Interviewer: How does a nanobody grip a largely helical surface where exposed phenylalanines and valines sit among charged, mostly acidic side chains? That is the problem posed by this site on a DUF1476 domain-containing protein from Hyphomicrobiales.

The target sequence is MTTFDKREEAFEKQFVMDEELKFKAAARRNRLLGLWAAERLGLAGTEADSYARQVVVAEFDEGGDNAVVAKVNGDLAAKGVNPGEEEIRARMDELMAKAVAQVKAGL

The starting nanobody, numbered sequentially rather than by an antibody scheme, is DVQLVESGGGVVQPGGSLRLSCVASGYPVRYAITGWYRQAPGKEREKVAHIDIDGFTEYADSAKGRFTISRDESKNTVYLQMNSLRPEDTAAYYCRAYVLSRGEHYWGQGTLVTVSS

Designer: It has to cover the greasy groups without stranding the charges beside them. All the structures and outcomes here are model predictions, plausible but unmeasured. At the start, the binder's Y27, P28 and Y31 gather around target F23, while its I33, Y37, H50, R96, Y98 and H105 surround target F60. Binder K47 forms a salt bridge with target D61.

Interviewer: Give me a call on L100->W: keep, cut, or indifferent?

Designer: Cut; predicted binding worsens sharply. Binder L100, in CDR3, lies against target A26, A27 and N30. With tryptophan, the model cannot place the binder reliably. Those alanines present a close helix surface, which probably leaves too little room for an indole.

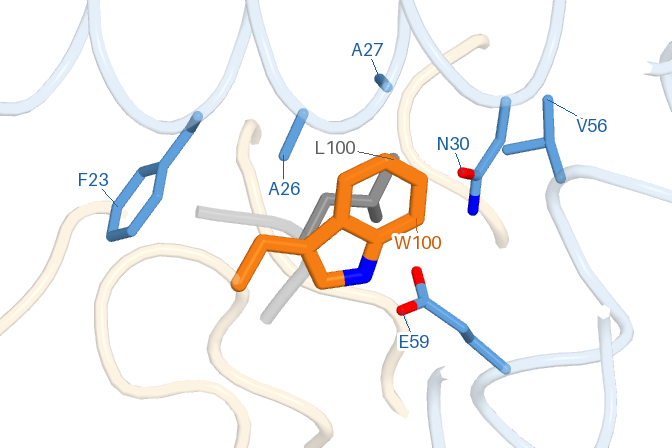
L100->W near target A26, A27 and N30, with the old side chain gray, the new one orange and target residues blue. Here and below, any dashes link polar atoms that lie close in one sampled model; the discussion ignores those that don't recur across predictions.

Interviewer: Say whether G35->Y + F56->Y + A97->M + H105->Y hurts or helps.

Designer: It hurts badly in the prediction, and no dependable pose remains. Beforehand, binder G35 and A97 graze target F60, binder F56 rests on target R53, and binder H105 hydrogen-bonds to the target F60 backbone. Three edits add bulk around F60, so crowding is plausible, but no single edit can be blamed.

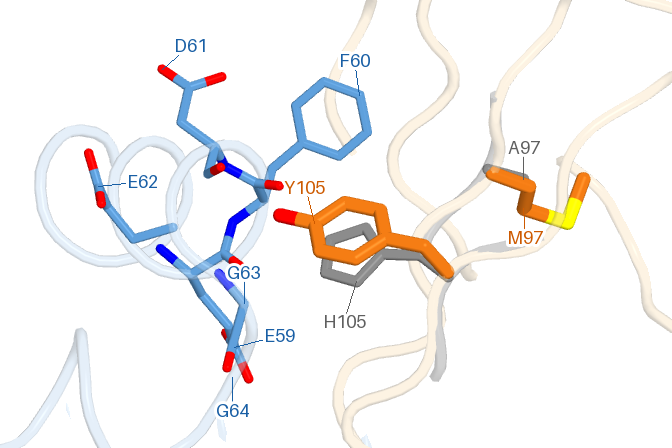
H105->Y and A97->M, laid onto the earlier design's pose, near target E59 through G64.

Interviewer: Would Y31->H disrupt binding?

Designer: No, it enhances predicted binding, and this becomes the best design so far. The CDR1 tyrosine contacts target F23, K24 and A27. Histidine keeps F23 and hydrogen-bonds to target E20. Binder Y27 and P28 leave F23 as binder I53 reaches it, binder R30 pairs with E20, and binder R96 gains a hydrogen bond to the target D61 backbone. The smaller polar ring seems to let the loop resettle where greasy and acidic surfaces meet.

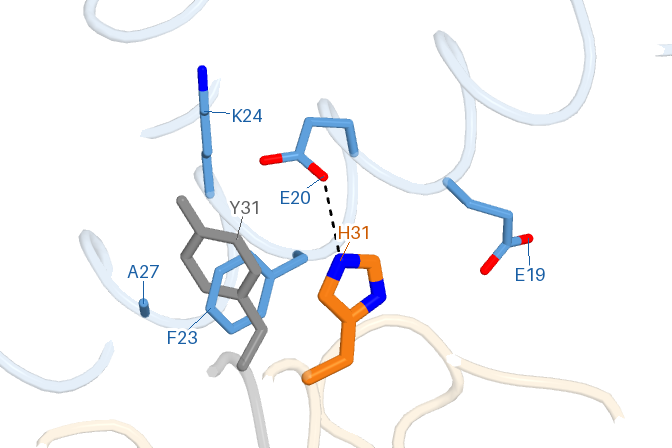
Y31->H beside target E20, F23, K24 and A27.

Interviewer: Does binding survive T34->L intact?

Designer: No, it is predicted to weaken greatly. Either side chain at this CDR1 position only brushes target F60, so the contacts don't explain the loss. This position usually faces into a nanobody's core, where a change could shift neighbouring binding residues.

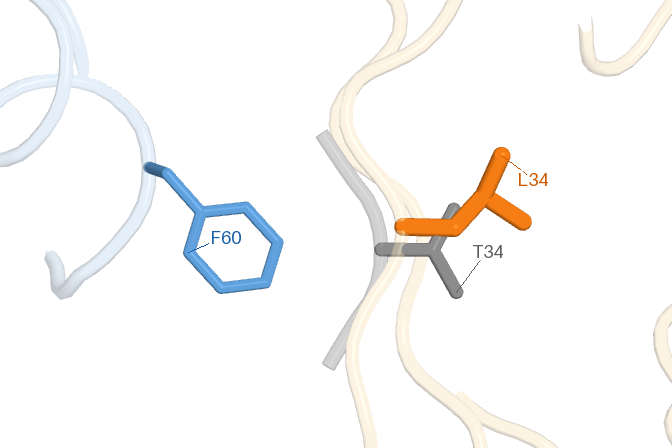
T34->L with target F60.

Interviewer: What's your call on F56->Y + G103->K?

Designer: Keep; predicted binding improves, and both edits join the best design so far. In CDR2, tyrosine lies against target R53 as phenylalanine does. In CDR3, glycine has no lasting contact, whereas lysine forms a salt bridge with target D65, despite nearby positive target R29. That bridge is a tempting explanation, but the edits share the result.

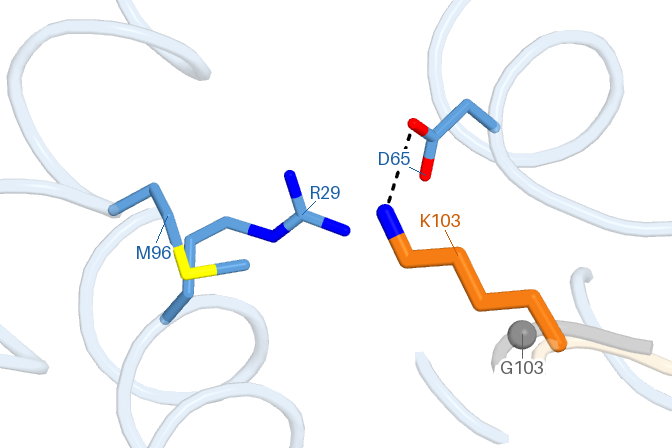
G103->K among target R29, D65 and M96.

Interviewer: On this new background, does T34->L hurt or help?

Designer: It hurts, again by a wide predicted margin. Contact with target F60 stays marginal. Binder H31 gains contact with target E20, and binder K103 a bridge to target E59. However, binder Y98 loses target G64, and binder H105 loses target G63 and a hydrogen bond to the E59 backbone. I infer that the edit unsettles CDR3 indirectly.

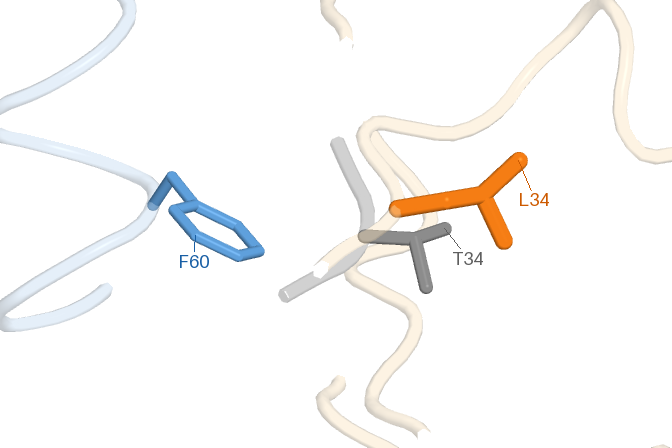
T34->L on the updated binder, with target F60.

Interviewer: Would H50->N disrupt binding?

Designer: Yes, the model predicts severe disruption. Binder H50, in CDR2, spans target V57 and F60. Asparagine reaches only F60, and binder H105 loses its hydrogen bond to the target E59 backbone. A small amide probably covers this greasy patch less well than a ring.

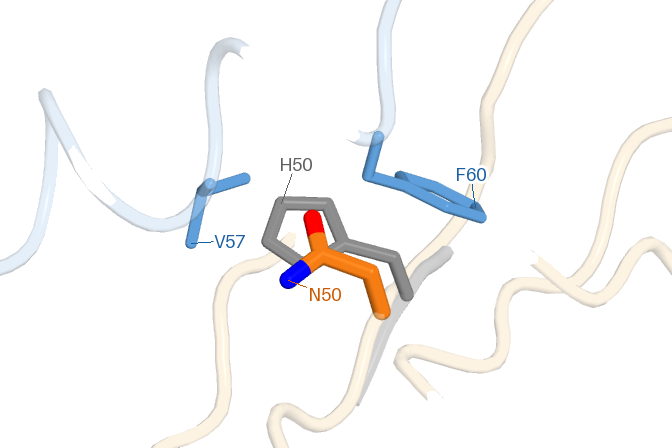
H50->N beside target V57 and F60.

Interviewer: Does binding come through H31->K + R102->T intact?

Designer: No, predicted binding falls steeply, with no trustworthy pose. The edits remove the binder histidine that touches target E20 and F23, and the CDR3 arginine that pairs with target E19. Lysine could suit an acid, but it lacks a flat face for F23, and threonine cannot form a salt bridge. Either change could be responsible.

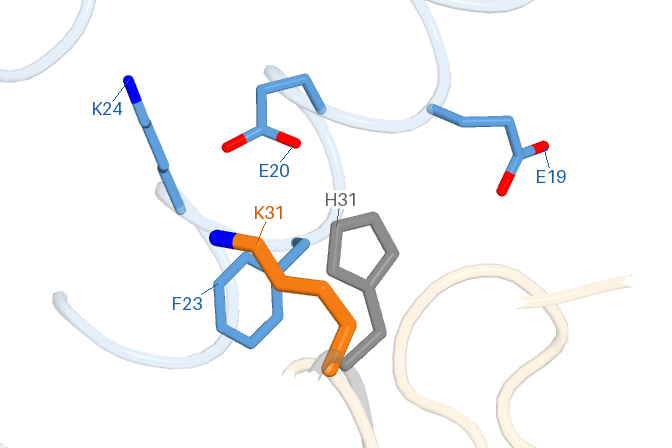
H31->K, laid onto the earlier design's pose, near target E19, E20 and F23.

Interviewer: Keep, cut, or indifferent on H31->Y + I53->V + Y56->F + K103->G?

Designer: Cut; computed binding is far worse. Three edits restore starting residues, and the fourth shortens binder I53, which loses target F23. Binder Y27, P28 and Y31 resume their original contacts, while binder L100 leaves F23. Binder F56 still meets target R53, but the salt bridges to target E20 and D65 vanish, as does binder S101's hydrogen bond to target E19. The loss likely reflects several changes together.

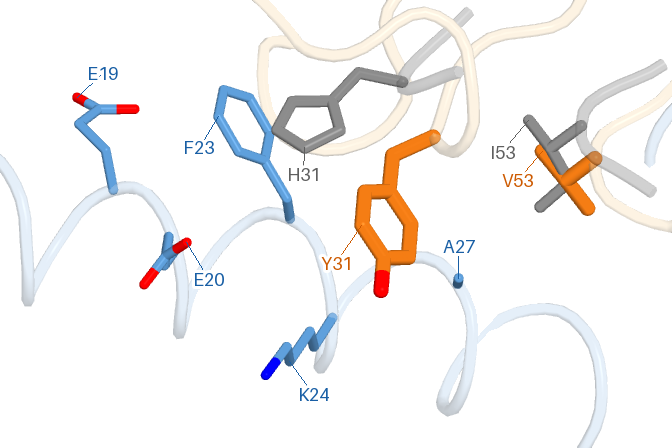
H31->Y and I53->V near target E20, F23, K24 and A27.

Interviewer: Does R30->S + Y56->Q + Y98->F + K103->W help or hurt?

Designer: It hurts heavily in the model, which cannot settle on a pose. Binder R30 and K103 give up the charges that pair with target E20 and D65. Binder Y98 loses the hydroxyl suited to bonding with target E59, and binder Y56 loses the ring against target R53. Their separate costs are unknown.

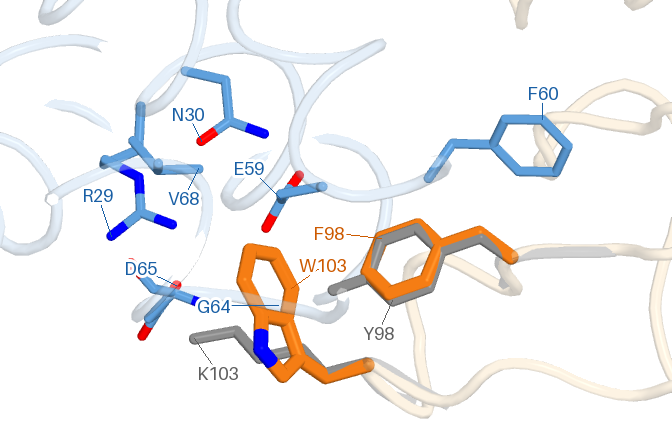
K103->W and Y98->F, laid onto the earlier design's pose, near target R29, E59, F60 and D65.

Interviewer: Would R30->V + T34->V disrupt binding?

Designer: Yes, predicted binding is weaker. Binder V30 cannot replace arginine's bridge to target E20, and binder V34 still only skims target F60. Binder H31 loses its hydrogen bond to E20, while binder Y98 and L100 lose target G64 and F23, respectively. A new bridge from binder K103 to target E59 apparently doesn't compensate. Neither edit is isolated here.

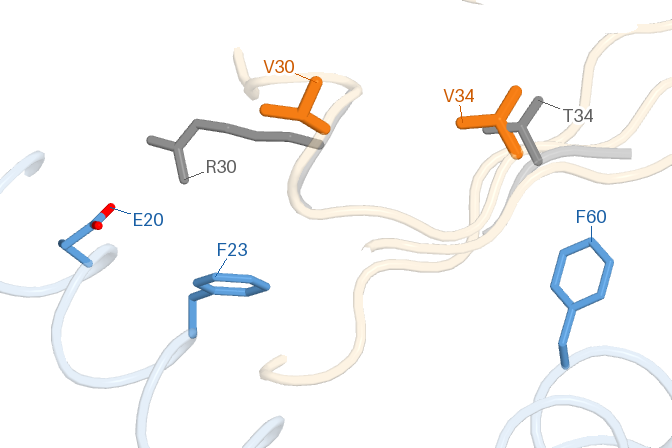
R30->V and T34->V with target E20, F23 and F60.

Interviewer: Does binding survive R102->E intact?

Designer: No, it is expected to weaken. Binder R102 forms a salt bridge with target E19, whereas glutamate makes no steady contact. This edit stands alone, so it is good evidence that the position prefers a positive charge to a negative one facing that acid.

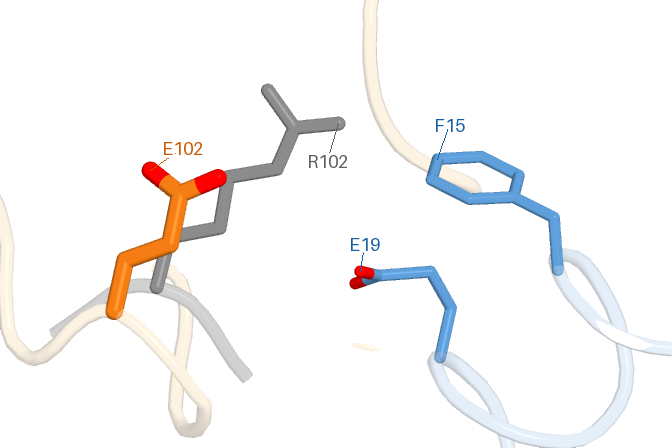
R102->E near target F15 and E19.

Interviewer: Give me a call on H31->Y + K103->R.

Designer: Cut; predicted binding worsens greatly, and the binder's placement becomes uncertain. Tyrosine replaces the histidine beside target E20 and F23. Arginine preserves the charge facing target D65, but brings a larger group near target R29. Given the earlier gain from Y31->H, I suspect the tyrosine, though arginine may contribute.

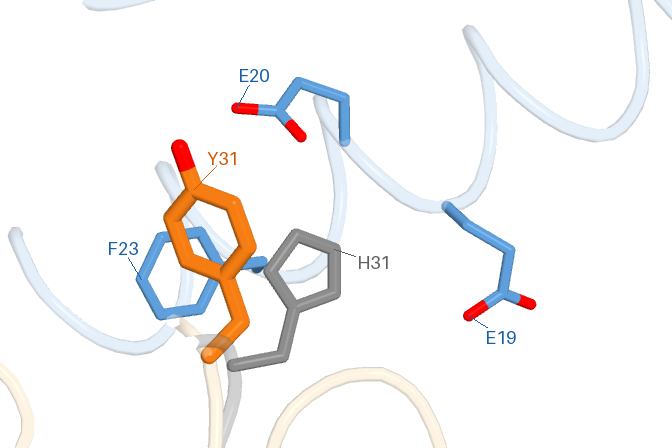
H31->Y, laid onto the earlier design's pose, beside target E19, E20 and F23.

Interviewer: Say whether I33->T + I53->F + G55->D + S101->A hurts or helps.

Designer: It helps in the prediction, and all four edits enter the best design so far. Binder F53 extends from target F23 to A27 and V56, while the smaller binder T33 gives up V56 and keeps target F60. Binder A101 trades serine's hydrogen bond to target E19 for simple contact, retaining target K22 and F23. Binder D55 has no steady partner, and binder L100 gains target A26.

Binder R30 and H31 lose their polar bonds to target E20, though H31 stays against it, and binder H105 loses its bond to the target E59 backbone. Better nonpolar coverage may outweigh those losses, but the credit belongs to the whole set.

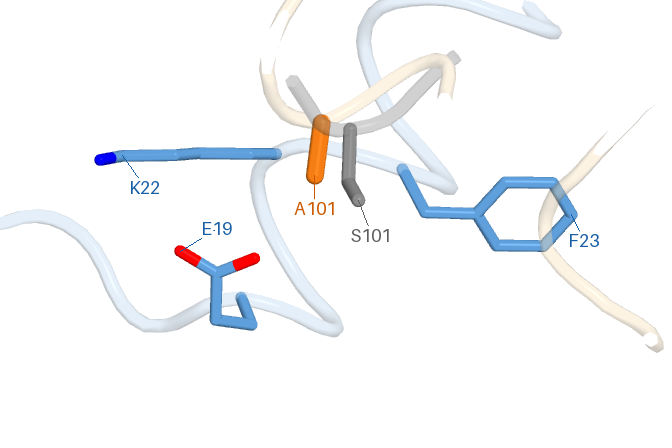
S101->A beside target E19, K22 and F23.

Interviewer: Would T34->D disrupt binding?

Designer: Yes, predicted binding is badly disrupted. Aspartate, like threonine, hardly meets target F60, so the contacts offer no explanation. With both leucine and aspartate faring poorly, I infer that threonine's particular shape and polarity support the binder's own structure.

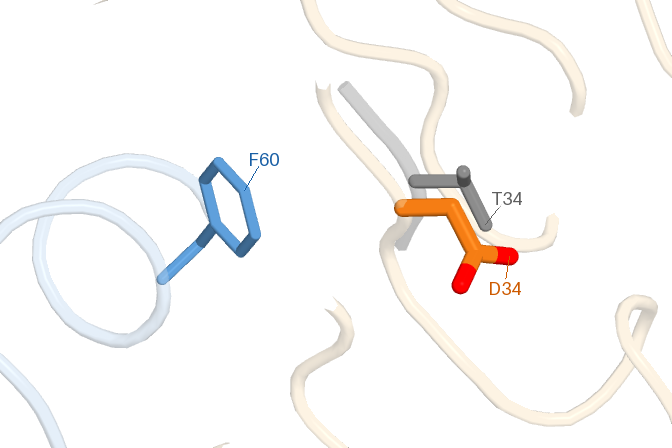
T34->D with target F60.

Interviewer: Does binding survive T33->V intact?

Designer: Yes, predicted binding is about the same, and the best design so far keeps threonine. Both of these similarly shaped CDR1 side chains rest against target F60, suggesting that the hydroxyl matters little.

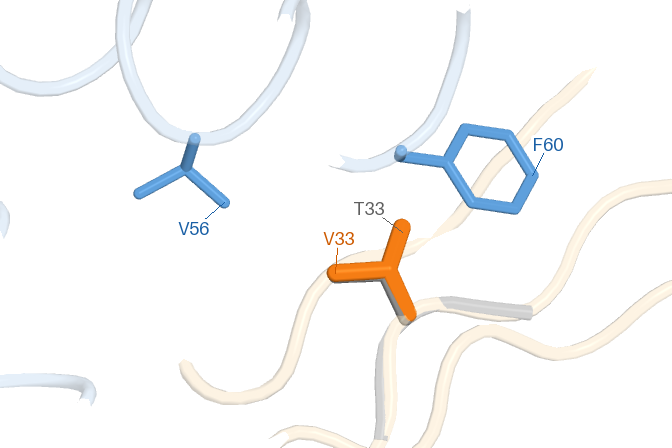
T33->V near target V56 and F60.

Interviewer: Which candidate is best overall?

Designer: The one carrying Y31->H + I33->T + I53->F + G55->D + F56->Y + S101->A + G103->K. Its predicted binding is far better than the starting design's, and the model is confident in its interface.

Its sequence is DVQLVESGGGVVQPGGSLRLSCVASGYPVRHATTGWYRQAPGKEREKVAHIDFDDYTEYADSAKGRFTISRDESKNTVYLQMNSLRPEDTAAYYCRAYVLARKEHYWGQGTLVTVSS

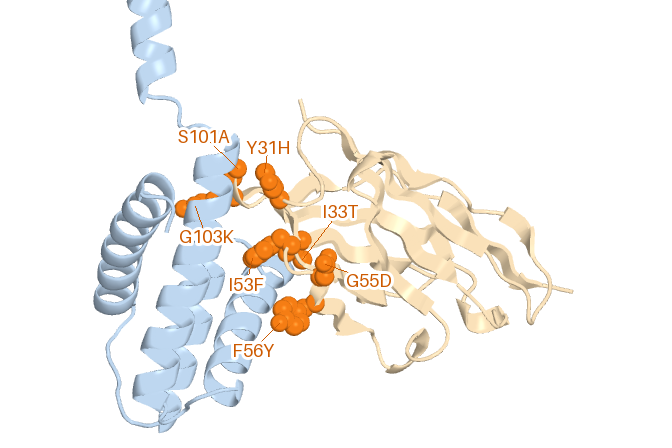
The whole final complex, with the target pale blue, the binder pale orange and side chains that differ from the start as orange spheres.

Interviewer: What does this target want from a binder?

Designer: The predictions favor close coverage of its two phenylalanines. Target F23 is enclosed by the binder's compact H31 ring, aromatic F53, aliphatic L100 and small A101. Target F60 meets binder Y37, the H50 ring, and a small branched threonine or valine at binder position 33.

Around those patches, the favored design supplies positive charges: binder K47 for target D61, R102 for target E19, and K103 for target D65. Binder Y56 and Y98 hydrogen-bond to target R53 and E59, while binder R96 and H105 hold the backbone around target F60. Many of these roles rest on modelled contacts or grouped edits.

The single edits give the clearest warnings. On the binder, the predictions favor histidine over tyrosine at 31, and avoiding tryptophan at 100, asparagine at 50 and glutamate at 102. They also favor leaving T34 alone, however little of the target it touches.